# Editing a nanobody against dihydrofolate reductase

Target, bacterial dihydrofolate reductase: MIGLIVARSKNNVIGKNGNIPWKIKGEQKQFRELTTGNVVIMGRKSYEEIGHPLPNRMNIVVSTTTEYQGDNLVSVKSLEDALLLAKGRDVYISGGYGLFKEALQIVDKMYITEVDLNIEDGDTFFPEFDINDFEVLIGETLGEEVKYTRTFYVRKNELSRFWI

Starting nanobody, numbered sequentially: QVQLVESGGGLVQAGGSLRLSCAASESISKFYTVGWFRQAPGPEREFVATISIGDGEKYYRNSVKGRFTISRDNAKNTVYLQMNNMKPEDTAVYYCAAAPNYLSPYEGDYDYWGQGTQVTVSS

Predicted complex (target, then binder):
């Protein structure tokens, strides 16, 4: 299963000046529960912002410039290579923009947190995608100071029925 | 082995409310999710709402969000669907379903099904 995890603002911002422009208590719980024991694929910049491999899961860093290796840490040069290395396992693509743009054509599932904020001067946005390719499940609105809604997108499998 | 039995269907006027119940013959804690699908005249059952049994998180089809509320009573092994502000397009046979392993909007991922209960919303 190929998954994608992201949080975005009402105006589709996922980053500002290399950072996430909000703080939500407990937002990372879903990420941790989904990815523990599985594979996380991230770009070089996203990995360097974290500064260390995430524990109890396989970390694959996509980079053409810097190589990484360690316990539960490996680098590859492309998303295709990352997916081949993780074949047969549950995979979660966690950013940034370039990987999201590539992944949107192939993901089976997306875990999108809709943050109830408009972000002025955001510089990184979630890529455009065809919402009609997915069924959408809408969670309850949560949060205290910053409200958010978890949404779950599952790609429609209608093409396999037509070709079989 | 597991049996799911729906109740609470019927005729309601537009803007009205109904509460559906889904009683399970065994503990619902063995499932990852228990939820509701509906079928109007047509080939497919449509996802309505589901509740994750482990953490109680609730998920809805966009067209029912804010009007319908799913809930559970673990002591009674029962899942409920409270349907408020009902519309003629909500008219369907409503099915309770359970999935053992993961969250899904697709009927094919649910292994256990009830018999269905008719809900009719008059204009």
């Amino acid at each position: 299963m190929i998954g994608l995890i992201v949080a975005r603002s009402k105006n589709n911002v996922i980053g500002k000046n290399g950072n996430i422009p909000w703080k939500i208590k407990g937002e990372q719980k879903q990420f941790r529960e989904l990815t523990t024991g599985n594979v996380v694929i991230m770009g070089r910049k996203s990995y360097e912002e974290i500064g260390h491999p995430l524990p109890n899961r396989m970390n694959i860093v996509v980079s053409t410039t810097t190589e990484y290796q360690g316990d539960n840490l490996v680098s590859v040069k492309s998303l295709e290579d990352a997916l081949l290395l993780a074949k047969g396992r549950d995979v979660y693509i966690s950013g940034g923009y370039g990987l999201f743009k590539e992944a949107l054509q192939i993901v089976d599932k997306m875990y999108i947190t809709e943050v109830d904020l408009n972000i002025e001067d955001g510089d990184t946005f979630f890529p455009e995608f065809d919402i009609n390719d997915f069924e959408v499940l809408i969670g309850e609105t949560l949060g205290e100071e910053v409200k958010y809604t978890r949404t779950f997108y599952v790609r429609k499998n209608e093409l396999s029925r037509f070709w079989i | 082995q597991v049996q799911l039995v729906e109740s609470g269907g019927g005729l309601v006027q537009a803007g009205g409310s109904l509460r559906l119940s889904c009683a399970a013959s065994e503990s619902i804690s063995k499932f990852y999710t228990v939820g509701w699908f509906r079928q109007a005249p047509g080939p497919e059952r449509e996802f309505v709402a589901t509740i994750s049994i482990g953490d109680g998180e609730k998920y809805y089809r966009n067209s029912v969000k804010g009007r319908f509320t799913i809930s559970r009573d673990n002591a009674k092994n029962t899942v409920y669907l409270q349907m408020n502000n009902m519309k003629p397009e909500d008219t369907a046979v409503y099915y309770c379903a359970a999935a053992p392993n993961y969250l899904s909007p697709y009927e094919g991922d649910y292994d256990y099904w009830g018999q269905g209960t008719q809900v009719t919303v008059s204009s």

All structures and binding changes here are computed predictions, unconfirmed by measurement.

## K58P+Y102G

Q: The binder's K58, in CDR2, forms a salt bridge with target E140, while Y102, in CDR3, grazes target K109. Is K58P+Y102G predicted to bind more strongly?

A: No, far more weakly, with no reliable pose. Losing the salt bridge or altering either loop's flexibility could be responsible. The starting design remains the parent sequence.

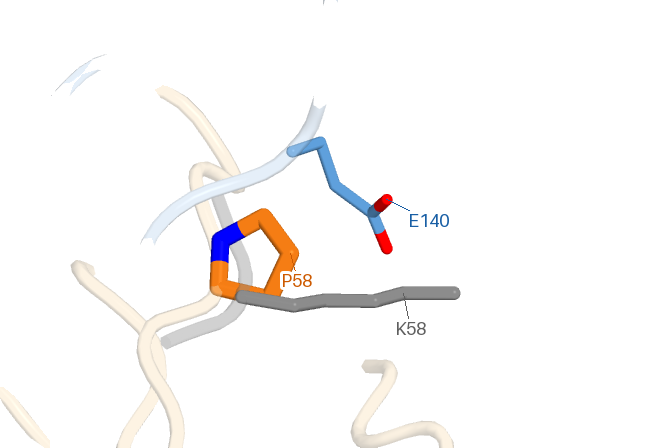
K58P beside target E140, with the old side chain gray, the new one orange and the target blue. Throughout, dashed lines are the polar contacts of just the one model drawn; the discussion ignores those that don't recur across predictions.

## K58T

Q: This step changes only K58, which both packs against and pairs with target E140. Is K58T predicted to be worse than the parent sequence?

A: Yes, far worse, and the model cannot place it confidently. Short, neutral threonine probably lacks the reach and charge that suit E140.

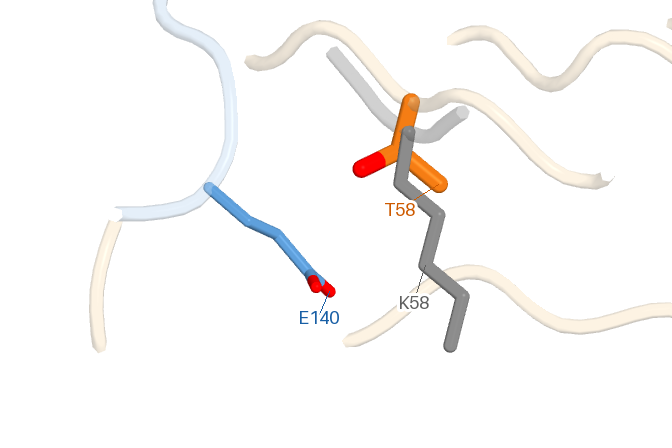
K58T beside target E140.

## S52I

Q: S52, in CDR2, has no steady target contact. Is S52I a predicted gain-of-affinity edit?

A: Yes, predicted affinity improves, and S52I joins the parent sequence. Isoleucine makes no steady contact either, so the contacts leave the gain unexplained.

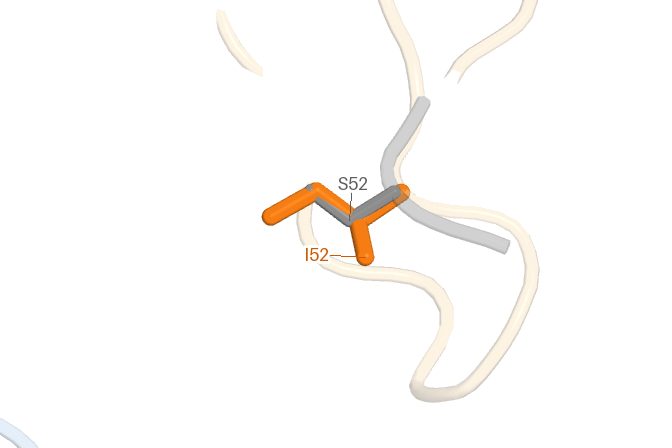
S52I, with no target residue close enough to draw.

## Y106F+G108S

Q: In CDR3, Y106 packs on target E135 and V154 and hydrogen-bonds to the backbone of V154, R155 and K156; G108 has no steady contact. Does Y106F+G108S improve predicted binding?

A: It appears so, and both edits are kept. F106 retains the packing without the hydrogen bonds, suggesting they are dispensable, while S108 finds no steady partner. Neither edit can be credited alone.

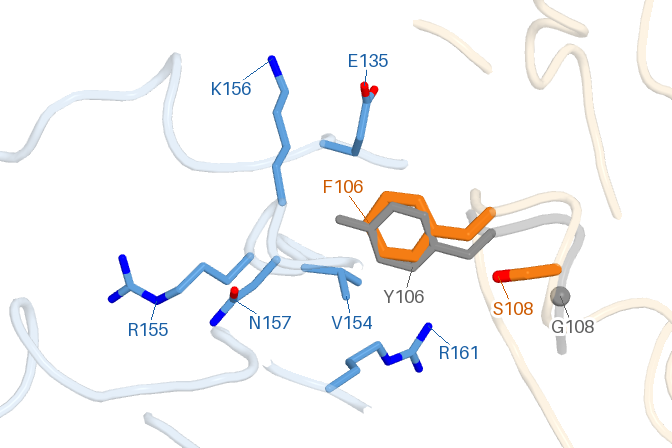
Y106F+G108S near target E135, V154, R155 and K156.

## L103V+P105V+S108Q

Q: In CDR3, L103 rests on target L137 and F152, P105 on target E135, L137 and V154, and S108 has no steady contact. How does L103V+P105V+S108Q fare?

A: It is predicted to fare far worse than the parent sequence, with no dependable pose. Shortening leucine and removing proline's ring may spoil the fit to this largely hydrophobic patch.

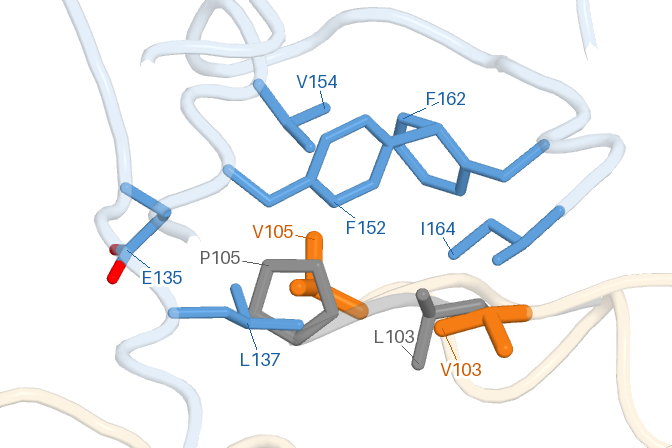
L103V and P105V near target E135, L137, F152 and V154.

## K58H+L103T+F106H

Q: K58 lies against target E140, L103 against L137 and F152, and F106 against E135 and V154. Is K58H+L103T+F106H predicted to bind more strongly?

A: No, far more weakly, and its placement is uncertain. Two hydrophobic side chains become more polar and lysine gives way to a shorter, mostly neutral residue; any of these could hurt.

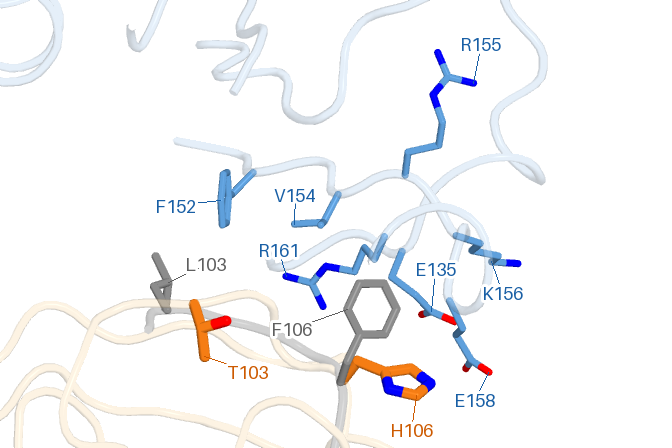
L103T and F106H near target E135, F152 and V154.

## F106R+S108T

Q: F106 packs on target E135 and V154, while S108 lacks a steady partner. Is F106R+S108T predicted to be worse than the parent sequence?

A: No, they are comparable, and the parent sequence stays. R106 packs on V154 and hydrogen-bonds to the target's R155 backbone, perhaps offsetting the lost ring. T108 makes no steady contact.

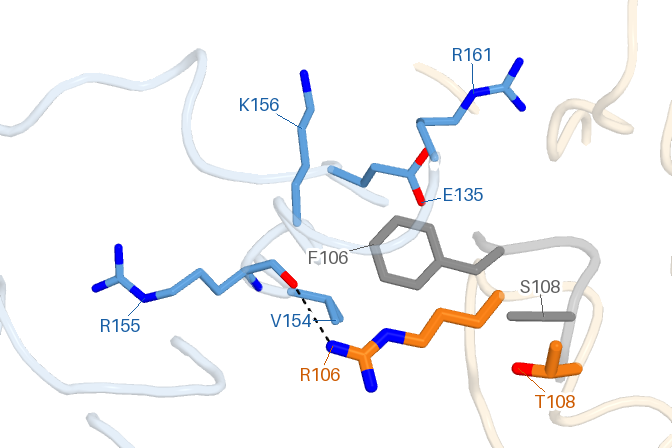
F106R+S108T near target E135, V154 and R155.

## Y59R

Q: Y59, in CDR2, packs on target L137 and G139. Is Y59R a predicted gain-of-affinity edit?

A: No, it reduces predicted affinity and is dropped. R59 touches target L137 and I138. Binder E57 gains a salt bridge with target R150 and binder N62 meets I138, but binder L103 loses L137. A flat ring probably fits here better than a flexible, charged chain.

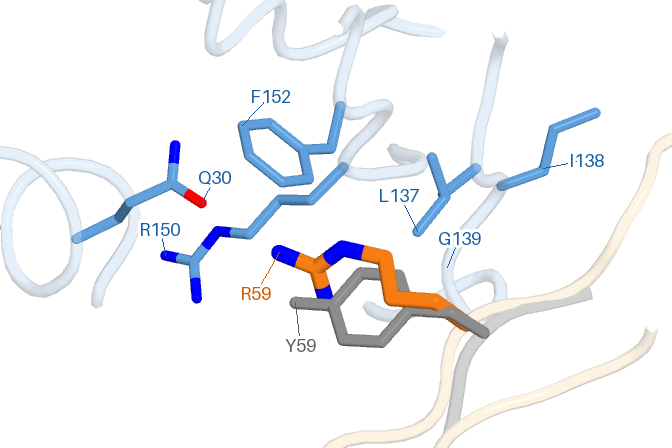
Y59R near target L137, I138, G139 and R150.

## K30S+P105V

Q: K30, in CDR1, has no steady contact, whereas P105 sits against target E135, L137 and V154. Does K30S+P105V improve predicted binding?

A: It appears not; predicted binding worsens greatly and no convincing pose emerges. P105V is the likelier cause, since proline both packs on the target and constrains the loop, but it is not tested alone.

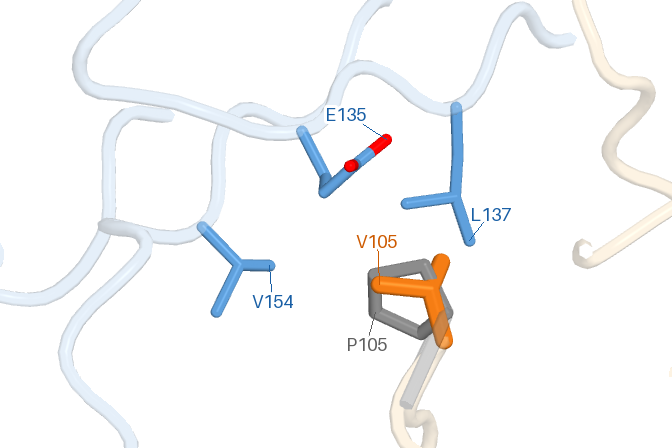
P105V near target E135, L137 and V154.

## Y59P

Q: Y59 covers target L137 and G139, next to binder Y60's backbone hydrogen bond with target I138. How does Y59P fare?

A: Far worse than the parent sequence in the prediction, with no settled pose. Proline removes the aromatic surface and may distort the neighboring backbone pairing.

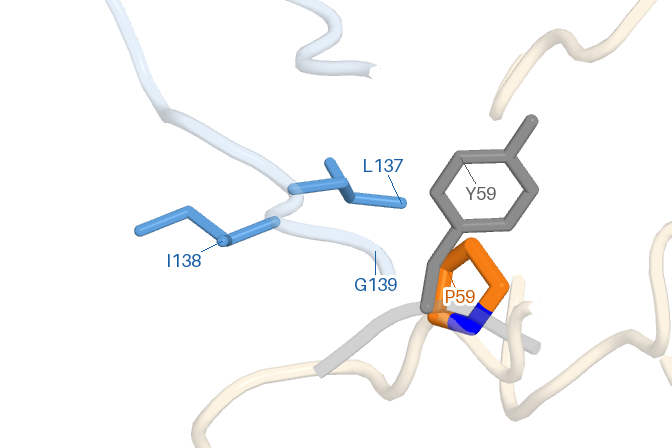
Y59P near target L137, I138 and G139.

## Y59E

Q: This step exchanges Y59, the ring on target L137 and G139, for glutamate. Is Y59E predicted to bind more strongly?

A: No, far more weakly, without a trustworthy pose. Both charges and proline now fall short of tyrosine, suggesting that its broad, uncharged ring matters.

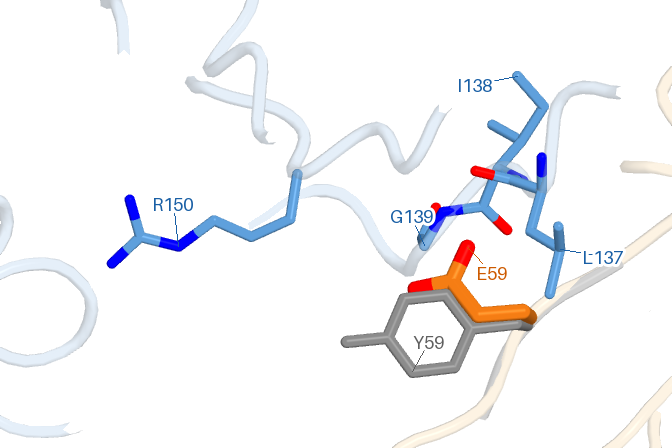
Y59E near target L137, I138, G139 and R150.

## P100L+N101G+E107P

Q: P100, N101 and E107, all in CDR3, make no steady target contacts. Is P100L+N101G+E107P predicted to be worse than the parent sequence?

A: No, it is predicted to be better, and all three edits carry forward. P107 packs on target W163, while L100 and G101 have no steady partners. Proline often sits well against aromatic rings, but the other edits may contribute by reshaping the loop.

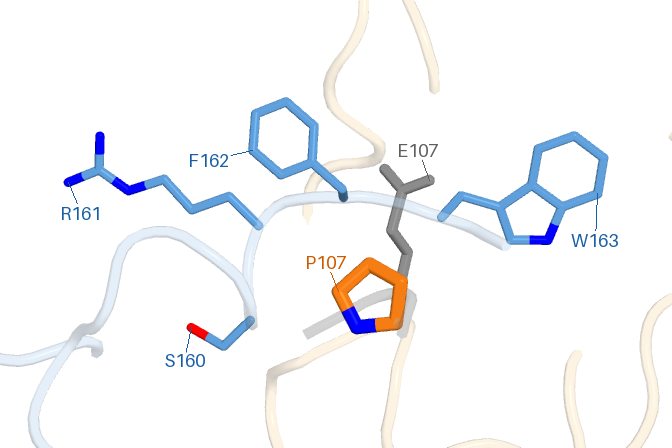
E107P near target S160, R161, F162 and W163.

## S108Q

Q: S108 now brushes target S160. Is S108Q a predicted gain-of-affinity edit?

A: No, predicted affinity is about unchanged, so serine stays. Q108 only skims target L159 and S160, probably too lightly to matter. This also points toward L103V or P105V as the trouble in L103V+P105V+S108Q.

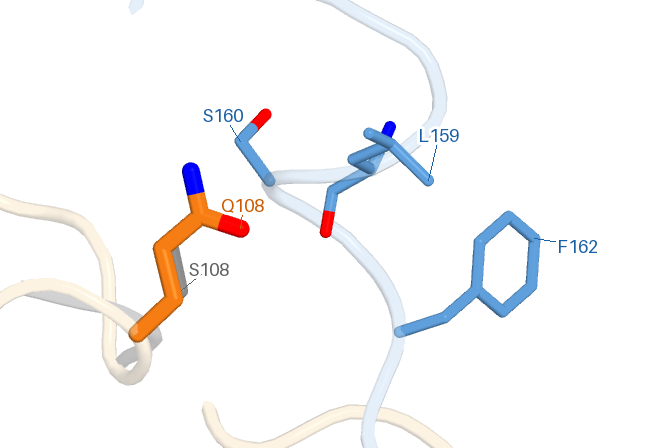
S108Q near target L159, S160 and F162.

## F106R

Q: F106 still rests on target E135 and V154. Does F106R alone improve predicted binding?

A: It appears not; little changes, and phenylalanine stays. R106 packs on target V154 and E158, hydrogen-bonds to the R155 backbone and forms a salt bridge with E158. Binder R61 also pairs with target E135. The cost of shedding water from these charges may cancel their benefit.

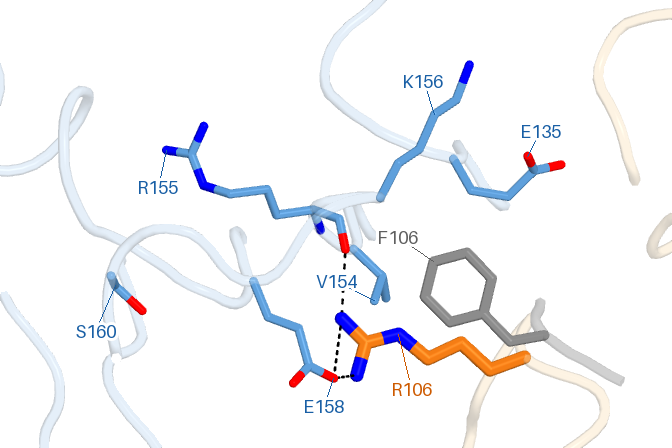
F106R near target E135, V154, R155 and E158.

## K58R+L103T+S104T

Q: K58 contacts target E140, L103 contacts L137 and F152, and S104 just reaches L137. How does K58R+L103T+S104T fare?

A: It is predicted to fare far worse than the parent sequence, with its pose unresolved. Arginine preserves the charge, making the smaller, polar T103 a plausible culprit, though no edit is isolated.

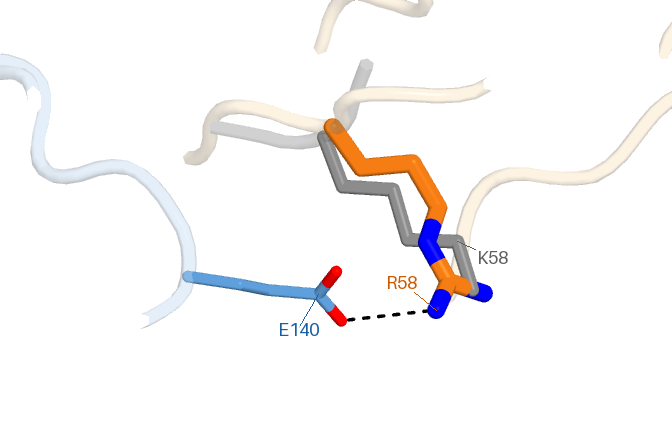
K58R beside target E140.

## Y59R+F106I+P107F

Q: Y59 packs on target L137 and G139, F106 on E135 and V154, and P107 on W163. Is Y59R+F106I+P107F predicted to bind more strongly?

A: No, far more weakly, and no credible pose is found. Y59R already lowers predicted binding by itself, and replacing both CDR3 rings may compound the loss.

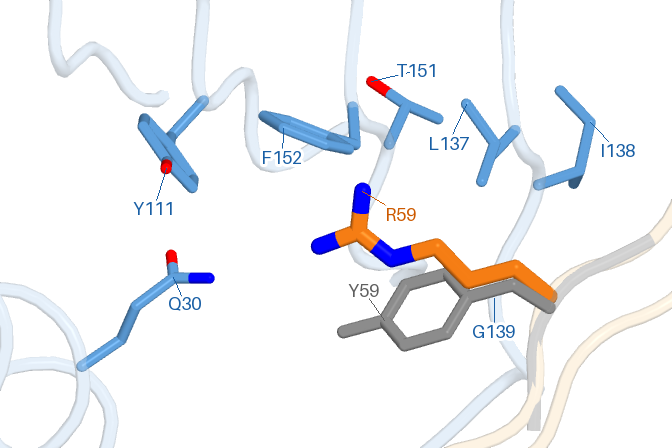
Y59R near target L137, I138, G139 and F152.

## What the predictions favor

The best design carries S52I+P100L+N101G+Y106F+E107P+G108S. It is predicted to bind far better than the start, with a confidently modelled interface.

Final sequence: QVQLVESGGGLVQAGGSLRLSCAASESISKFYTVGWFRQAPGPEREFVATIIIGDGEKYYRNSVKGRFTISRDNAKNTVYLQMNNMKPEDTAVYYCAAALGYLSPFPSDYDYWGQGTQVTVSS

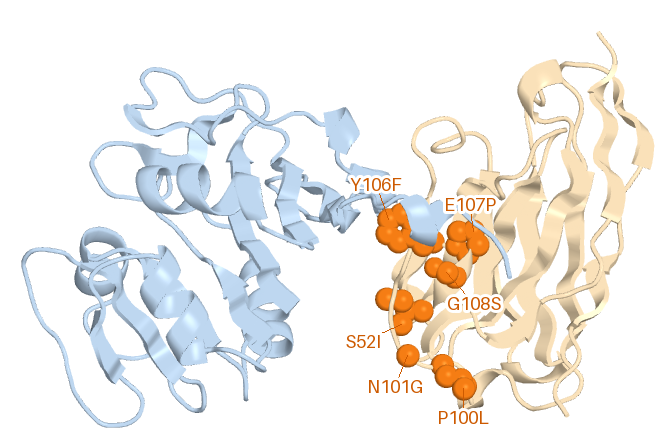
The final complex, with the target pale blue, the binder pale orange and changed side chains as orange spheres.

The predictions favor hydrophobic packing on the target's strands around L137, F152 and V154. Binder F47, Y59, L103 and P105 all meet L137, with L103 extending to F152 and P105 to V154. In the framework, Y60 pairs with the target's I138 backbone, and K65 packs on I138 and hydrogen-bonds to the G139 backbone.

The clearest preferences are the aromatic Y59 and the long, positive K58 beside target E140, although that final contact is packing rather than a salt bridge. Leucine at 103 and proline at 105 also look worth keeping, though they change only in combinations. Isoleucine is favored at 52 despite lacking steady contact, and proline at 107, introduced alongside L100 and G101, reaches target W163. Position 106 accepts phenylalanine or arginine against target V154, and 108 tolerates serine or glutamine.

The predictions argue against charge or proline at 59, threonine or proline at 58, and smaller or more polar residues at 103. Extra salt bridges are no guarantee of better predicted binding on this surface.